Q: What are the two sequences?

A: The target is DCXR from Bugula neritina: MGVAYGMSKAALDQFTRSLALDLAPKQVRVNSVNPGFTKTSIFEGIMPKEDVPGFLDSVATIYPLRKVGQPEEVAKAIAFLASSESSFSTGVLLECDGGVHMNTKVVP

The starting binder is a nanobody: QVQLQESGGGLVQAGGSLRLSCVASGRSIEYYLMVWFRQAPGKERKFVAAIRDGRTSYAESVKGRFTISRDNAKNTVHLQMNSLKPEDTAVYYCHSFDFYYYGNYWGKGTQVTVSS

The predicted pose of the binder on its target:
């Protein structure tokens, strides 16, 4: 089950590169942002609200930057890759995940 | 990625105890959020207990009676249920959340029935 999900993510990354190559002659850029866990209300929908901060802190420890992401942090990455400020970038697979993809204890 | 299988349910008299187990296969669940939910007939699923990295949380209705624990060597989460009451009657589901791939995995559930 986890292998199947990871393979789907890899397929999306490969699709990004393939599409970027196909569309480059038409001057269309194709990029993707791979976010890590971002702050949401998911825990508040599961457990008592007073327990949520401790669980968020525990998730943050698996991130090299020692925090979970904020929605605006991901939004800024998306805006950059969508804007002309990144006009010489296509086929970019931008990890916006606090470095968690490098944590071999979490990502096999 | 992860398949969850609950066991340990059954019929028990009020005041009794049961120990539920949730065995995971596919991947290690060491860093996952592991949660027990329960669902009485015609009701929505309700939170019971959660564990991640040694940190635990309990629904108010089960505090002091239920204990969640994890055995990483066996890739298993347990729910020790003591002082059981008829209102604890439900199907108990094991649930896991993967903070990297955002995967949500559910077991098939195990029935707990507490008679008066």
């Amino acid at each position: 089950m986890g292998v199947a999900y990871g393979m789907s993510k890899a397929a999306l990354d490969q699709f990004t590169r393939s599409l970027a190559l196909d569309l480059a002659p038409k001057q269309v850029r194709v990029n993707s942002v791979n976010p890590g866990f971002t702050k949401t209300s998911i825990f508040e929908g599961i457990m008592p609200k007073e327990d949520v901060p401790g669980f968020l802190d525990s998730v943050a420890t698996i991130y090299p930057l020692r925090k979970v992401g904020q929605p605006e942090e991901v939004a800024k990455a998306i805006a950059f890759l969508a804007s002309s400020e990144s006009s010489f970038s296509t086929g970019v697979l931008l990890e916006c995940d606090g470095g968690v993809h490098m944590n071999t204890k979490v990502v096999p | 990625q992860v398949q969850l299988q609950e066991s340990g349910g059954g019929l028990v008299q009020a005041g009794g105890s049961l120990r539920l187990s949730c065995v995971a296969s596919g991947r290690s669940i060491e860093y996952y959020l592991m949660v027990w939910f329960r669902q009485a007939p015609g009701k929505e699923r309700k939170f019971v207990a959660a564990i991640r990295d040694g940190r635990t949380s309990y629904a108010e209705s089960v505090k002091g009676r239920f204990t969640i624990s994890r055995d990483n060597a066996k890739n298993t989460v347990h729910l020790q249920m003591n002082s059981l009451k008829p209102e604890d009657t439900a199907v108990y589901y094991c649930h896991s959340f993967d903070f990297y791939y955002y995967g949500n995995y559910w077991g098939k559930g195990t029935q707990v029935t507490v008679s008066s």

Numbering runs sequentially along each chain, without an antibody scheme. All structures and outcomes here come from computation, not measurement.

Q: Where does the nanobody sit?

A: It covers the target's helical residues I42, F43, I46, F55, S58, V59 and I62, along with loops around F37, M47 and V106. All three CDRs and some framework residues touch this largely hydrophobic surface.

Q: Does S57→N, in CDR2, make a better binder than the starting design?

A: No, it is predicted to be far poorer. The serine lies against target M47, D51 and F55 and hydrogen-bonds to D51. The mutant cannot be placed reliably, so its contacts offer no explanation.

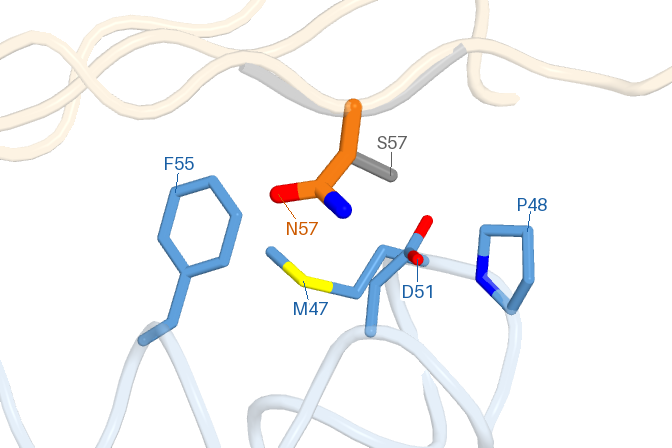
S57→N overlaid on the starting pose near target M47, D51 and F55, with the old side chain gray, the new orange and target residues blue. In every panel, a dashed line is a polar contact in that particular model; the text goes by what most predictions agree on, which may be fewer bonds.

Q: Would R52→F, also in CDR2, loosen the grip?

A: No, the modelled grip tightens, and this mutant becomes the current lead. Phenylalanine keeps arginine's packing against target F55, S58 and V59. It gives up the hydrogen bonds to S58, but binder R55 gains one there. A nonpolar ring probably suits this patch better than a charge.

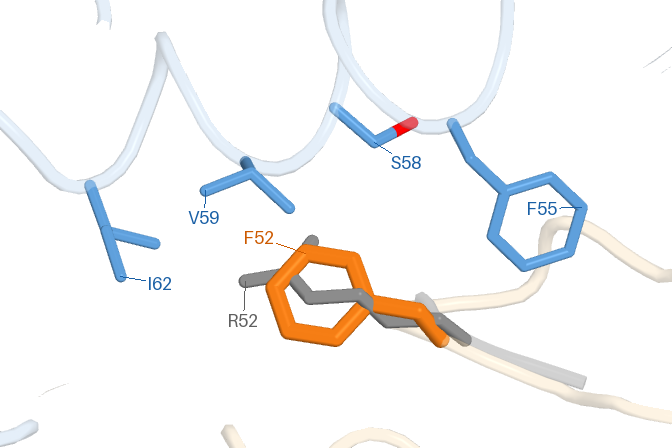
R52→F beside target F55, S58 and V59.

Q: Is Y100→L, in CDR3, worse than the current lead?

A: No, it is predicted to be equivalent, so tyrosine stays. Leucine keeps target V100 and V107, loses K9 and H101, and adds V106. Binder Y102 also gains a hydrogen bond to the target's K39 backbone. The gains and losses seem to cancel.

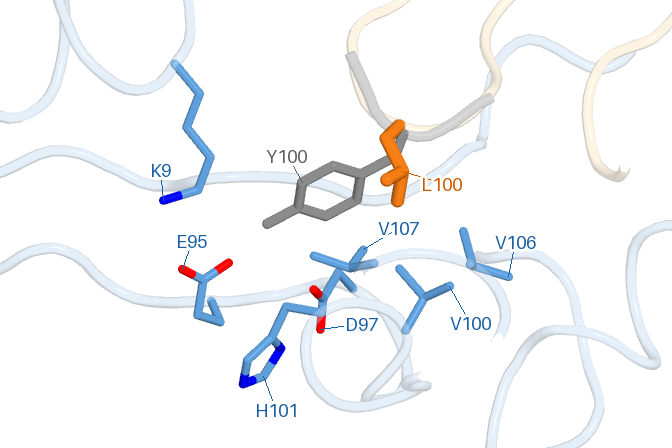
Y100→L near target K9, V100, H101, V106 and V107.

Q: True or false: Y31→F, in CDR1, changes binding very little.

A: True, as computed, and it is not adopted. Both rings rest on target I62, K105 and V106, suggesting that the hydroxyl adds little.

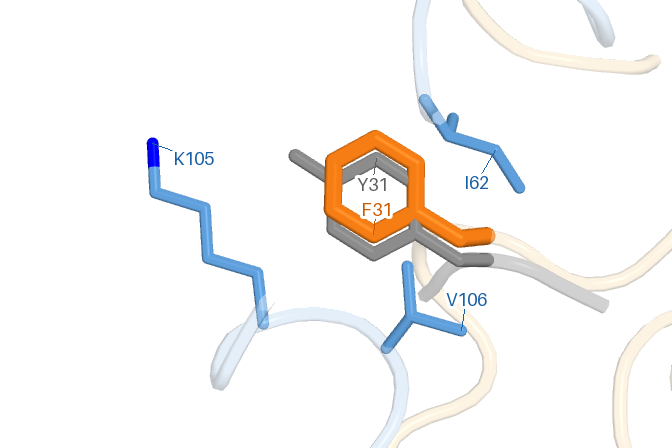
Y31→F beside target I62, K105 and V106.

Q: With F52 in place, does S57→N make a better binder?

A: No, the prediction is again far poorer. Asparagine keeps the hydrogen bond to target D51 and contact with F55, but loses M47. Its larger polar amide may fit badly where the serine nestles.

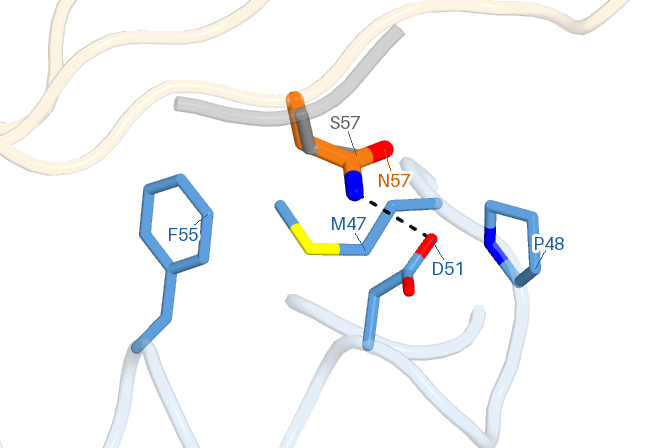
S57→N near target M47, D51 and F55.

Q: Would R55→S, in CDR2, weaken the hold?

A: No, the predicted hold is about the same, and arginine stays. Serine preserves the hydrogen bonds to target S58 and the G54 backbone, and still touches F55. Packing on G54 goes, as do binder V35's contact with target I46 and binder Y102's bond to the target's T38 backbone, at little apparent cost.

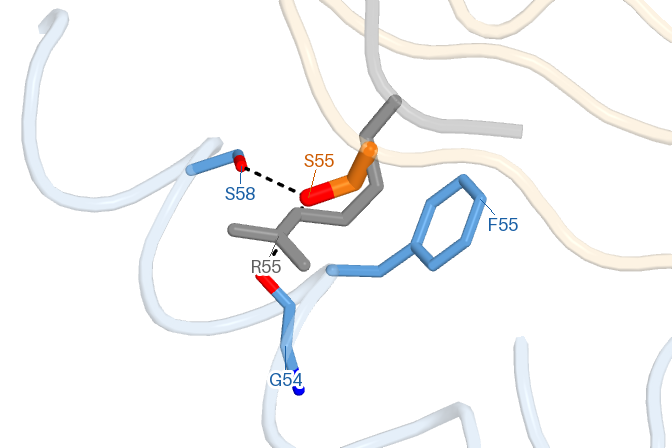
R55→S beside target G54, F55 and S58.

Q: Is Y31→D worse than the current lead?

A: Yes, it is predicted to bind less well. Aspartate leaves target I62 and only grazes K105 and V106. New contacts elsewhere, including binder D53 with target S58, do not compensate. Since phenylalanine is tolerated, the ring's packing probably matters more than an opposite charge near the lysine.

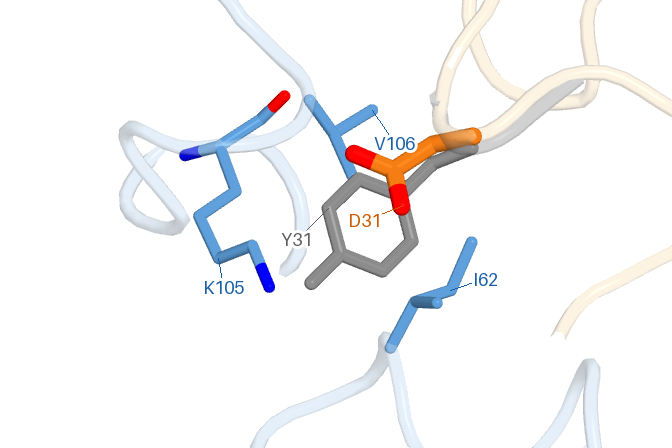
Y31→D near target I62, K105 and V106.

Q: True or false: S57→T makes little difference to binding.

A: True in the model, so serine remains. Threonine keeps target M47, D51 and F55, including the hydrogen bond to D51, though binder A50 loses touch with target F55. Taken with asparagine, this suggests a preference for a small hydroxyl side chain.

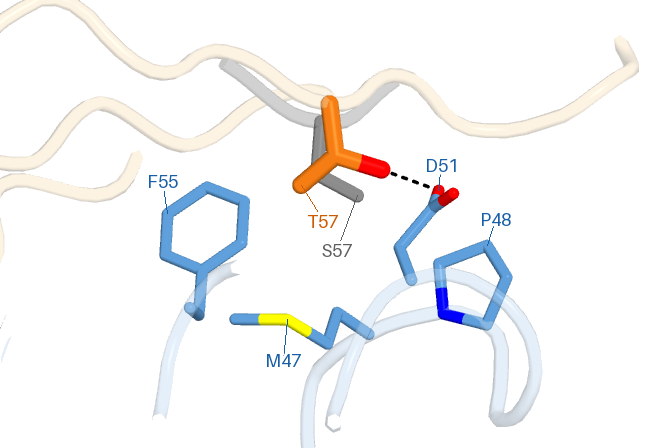
S57→T beside target M47, D51 and F55.

Q: Does Y100→W give a better binder?

A: Yes, it is predicted to, and it becomes the current lead. Tryptophan trades target K9 and H101 for V106 while keeping V100 and V107. Binder R27 now reaches target P108, binder D53 meets target S58, and binder F99's backbone hydrogen-bonds to target Y63, although binder V35 leaves target I46. Leucine touches the same valines without benefit, so the broader ring or these accompanying shifts may be responsible.

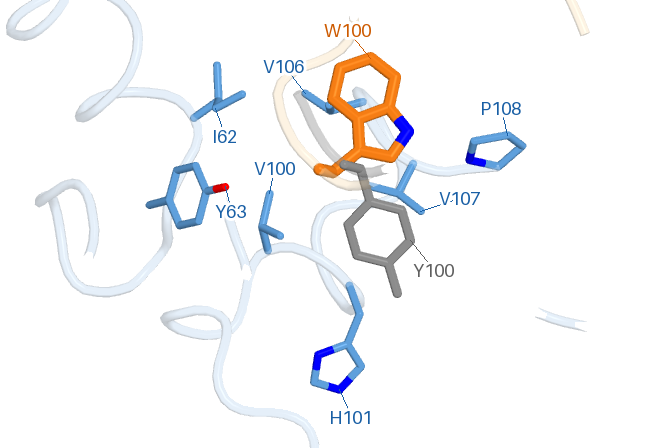
Y100→W near target Y63, V100, V106, V107 and P108.

Q: Would F97→P, in CDR3, cost the binder grip?

A: Yes, the computed grip loosens greatly. Phenylalanine contacts target F37 and I42, whereas proline reaches only I42. Binder F99 and Y102 lose hydrogen bonds to target Y63 and G36 respectively, despite new bonds forming from CDR1. Proline probably both removes aromatic packing and distorts the loop.

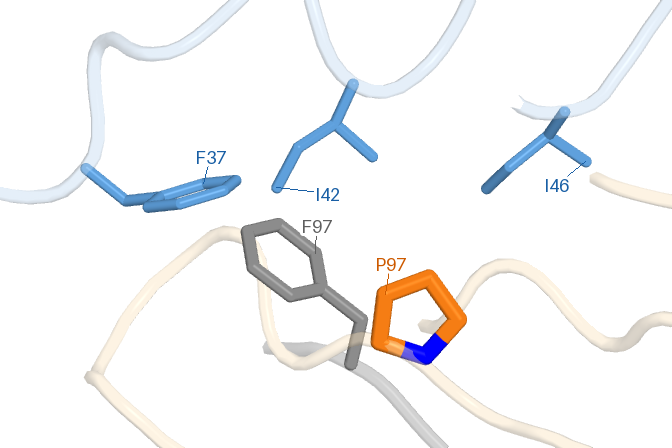
F97→P beside target F37, I42 and I46.

Q: Is R55→P worse at binding than the current lead?

A: Yes, by prediction it is worse. Proline lies against target G54, F55 and S58 but cannot donate hydrogen bonds, and those to G54 and S58 disappear. Binder D53 also loses target S58, and binder W100 loses target V100. Any of these losses could contribute.

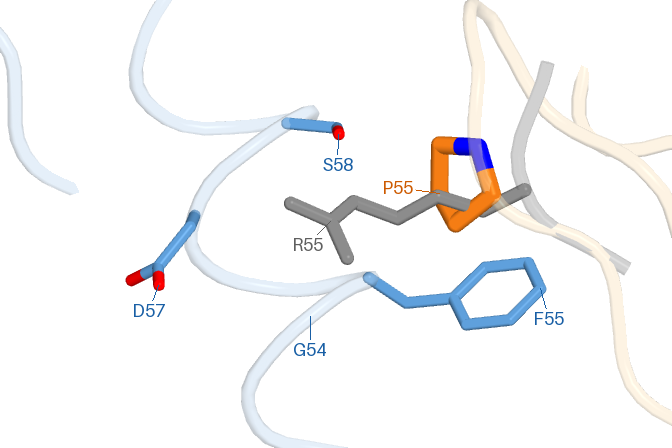
R55→P beside target G54, F55 and S58.

Q: True or false: Y101→W, in CDR3, leaves binding much as it is.

A: True, according to the prediction, and tyrosine is retained. Tryptophan keeps target V107 and exchanges K9 for P108, apparently an even trade.

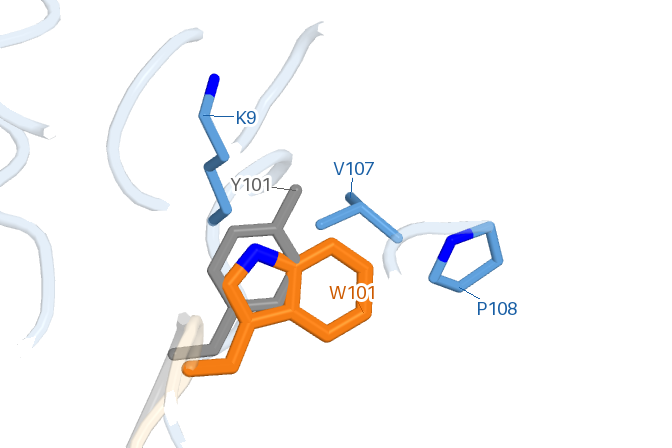
Y101→W near target K9, V107 and P108.

Q: Does F99→Y, in CDR3, improve the binder?

A: No, predicted binding is far poorer. Tyrosine keeps target F37 and V59 and adds I62, but loses F43 and the backbone hydrogen bond to Y63. Neighboring binder residues Y101 and Y102 lose target V107 and I42 respectively. The added hydroxyl probably has no good place in this hydrophobic pocket and displaces the ring.

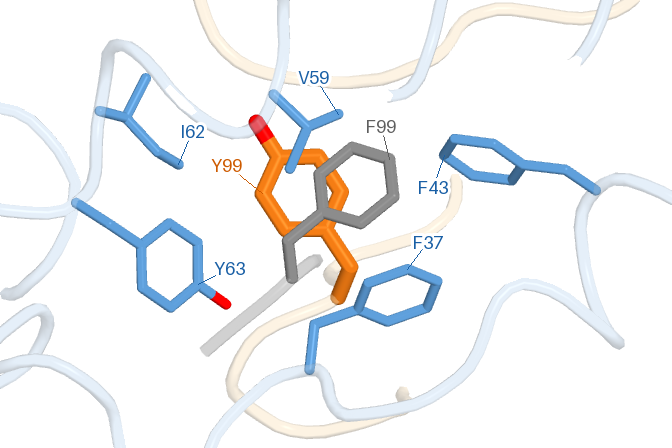
F99→Y among target F37, F43, V59, I62 and Y63.

Q: Would R55→Y loosen the grip?

A: Yes, the modelled grip is weaker. Tyrosine packs against target D51, G54 and F55, and bonds to the D51 backbone instead of G54 and S58. Binder D53, S57 and F97 lose target S58, F55 and I42 respectively. The ring may unsettle the surrounding fit.

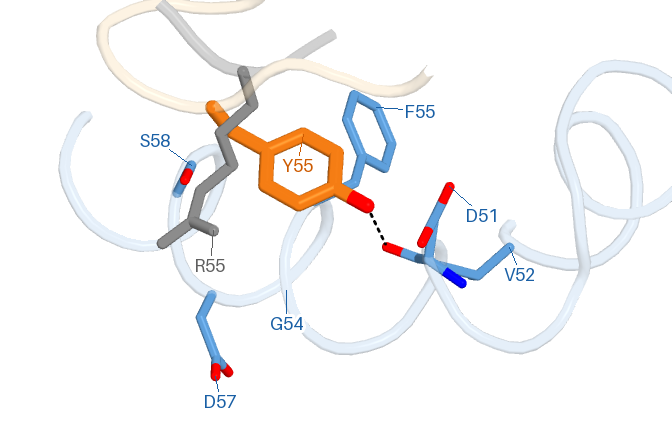
R55→Y near target D51, G54, F55 and S58.

Q: Is Y102→V, in CDR3, worse than the current lead?

A: Yes, it is expected to bind more weakly. Tyrosine rests on target G36, F37, K39 and I42, and hydrogen-bonds to T38 and along that loop's backbone. Valine makes no lasting contact, presumably because it is short and has no polar group.

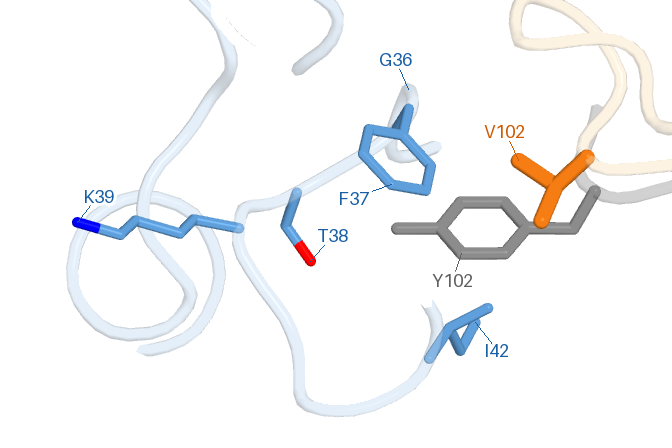
Y102→V near target G36, F37, T38, K39 and I42.

Q: True or false: with W100 in place, R55→S changes binding very little.

A: False; predicted binding deteriorates. Serine again keeps the hydrogen bonds to target G54 and S58 while losing packing on G54. This time binder D53 loses target S58, and binder Y102 loses a bond to target T38. Proline and tyrosine also break that D53 contact, so arginine may support an arrangement that comes with W100.

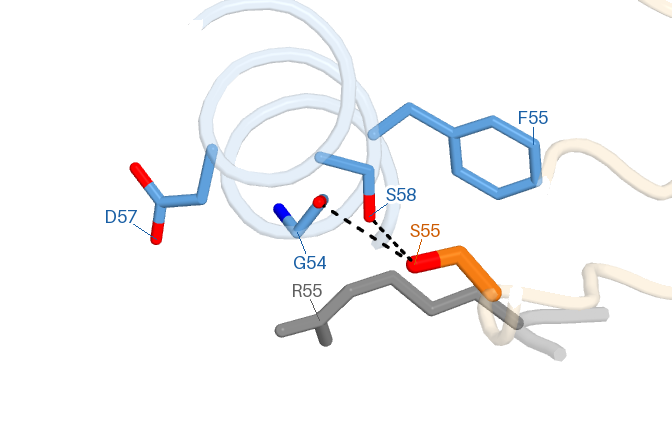
R55→S near target G54, F55, D57 and S58.

Q: Which design is best overall?

A: The one carrying R52→F/Y100→W. It is predicted to bind far better than the start, with moderate confidence in the modelled interface. Its sequence is: QVQLQESGGGLVQAGGSLRLSCVASGRSIEYYLMVWFRQAPGKERKFVAAIFDGRTSYAESVKGRFTISRDNAKNTVHLQMNSLKPEDTAVYYCHSFDFWYYGNYWGKGTQVTVSS

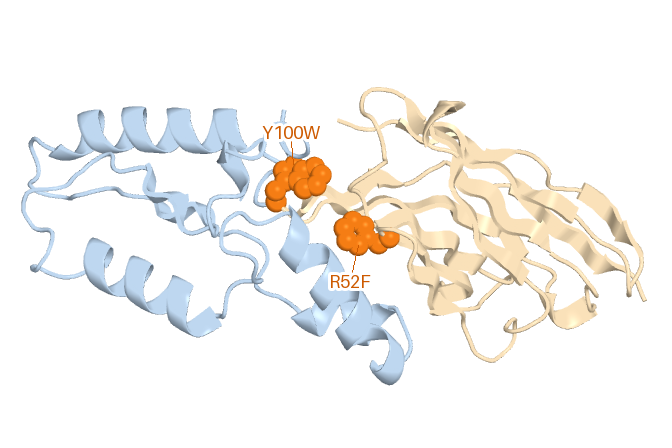
The final complex, with the target pale blue, the binder pale orange and the changed side chains as orange spheres.

Q: What does this target want from a binder?

A: The predictions favor aromatic packing on its hydrophobic patches: binder F52 against target F55 and V59, binder F97 and F99 around target F37, and binder W100 on the target's V100, V106 and V107. Either tyrosine or phenylalanine serves at binder position 31, and tyrosine or tryptophan at 101.

They also favor particular polar partners: serine or threonine at binder position 57 for target D51, arginine at 55 for target G54 and S58, and tyrosine at 102 for the target's G36 to K39 loop.

The binder changes they disfavor most are asparagine at 57, proline at 97 and tyrosine at 99. Aspartate at 31, valine at 102, and proline, tyrosine or serine at 55 once W100 is present are also predicted to weaken binding.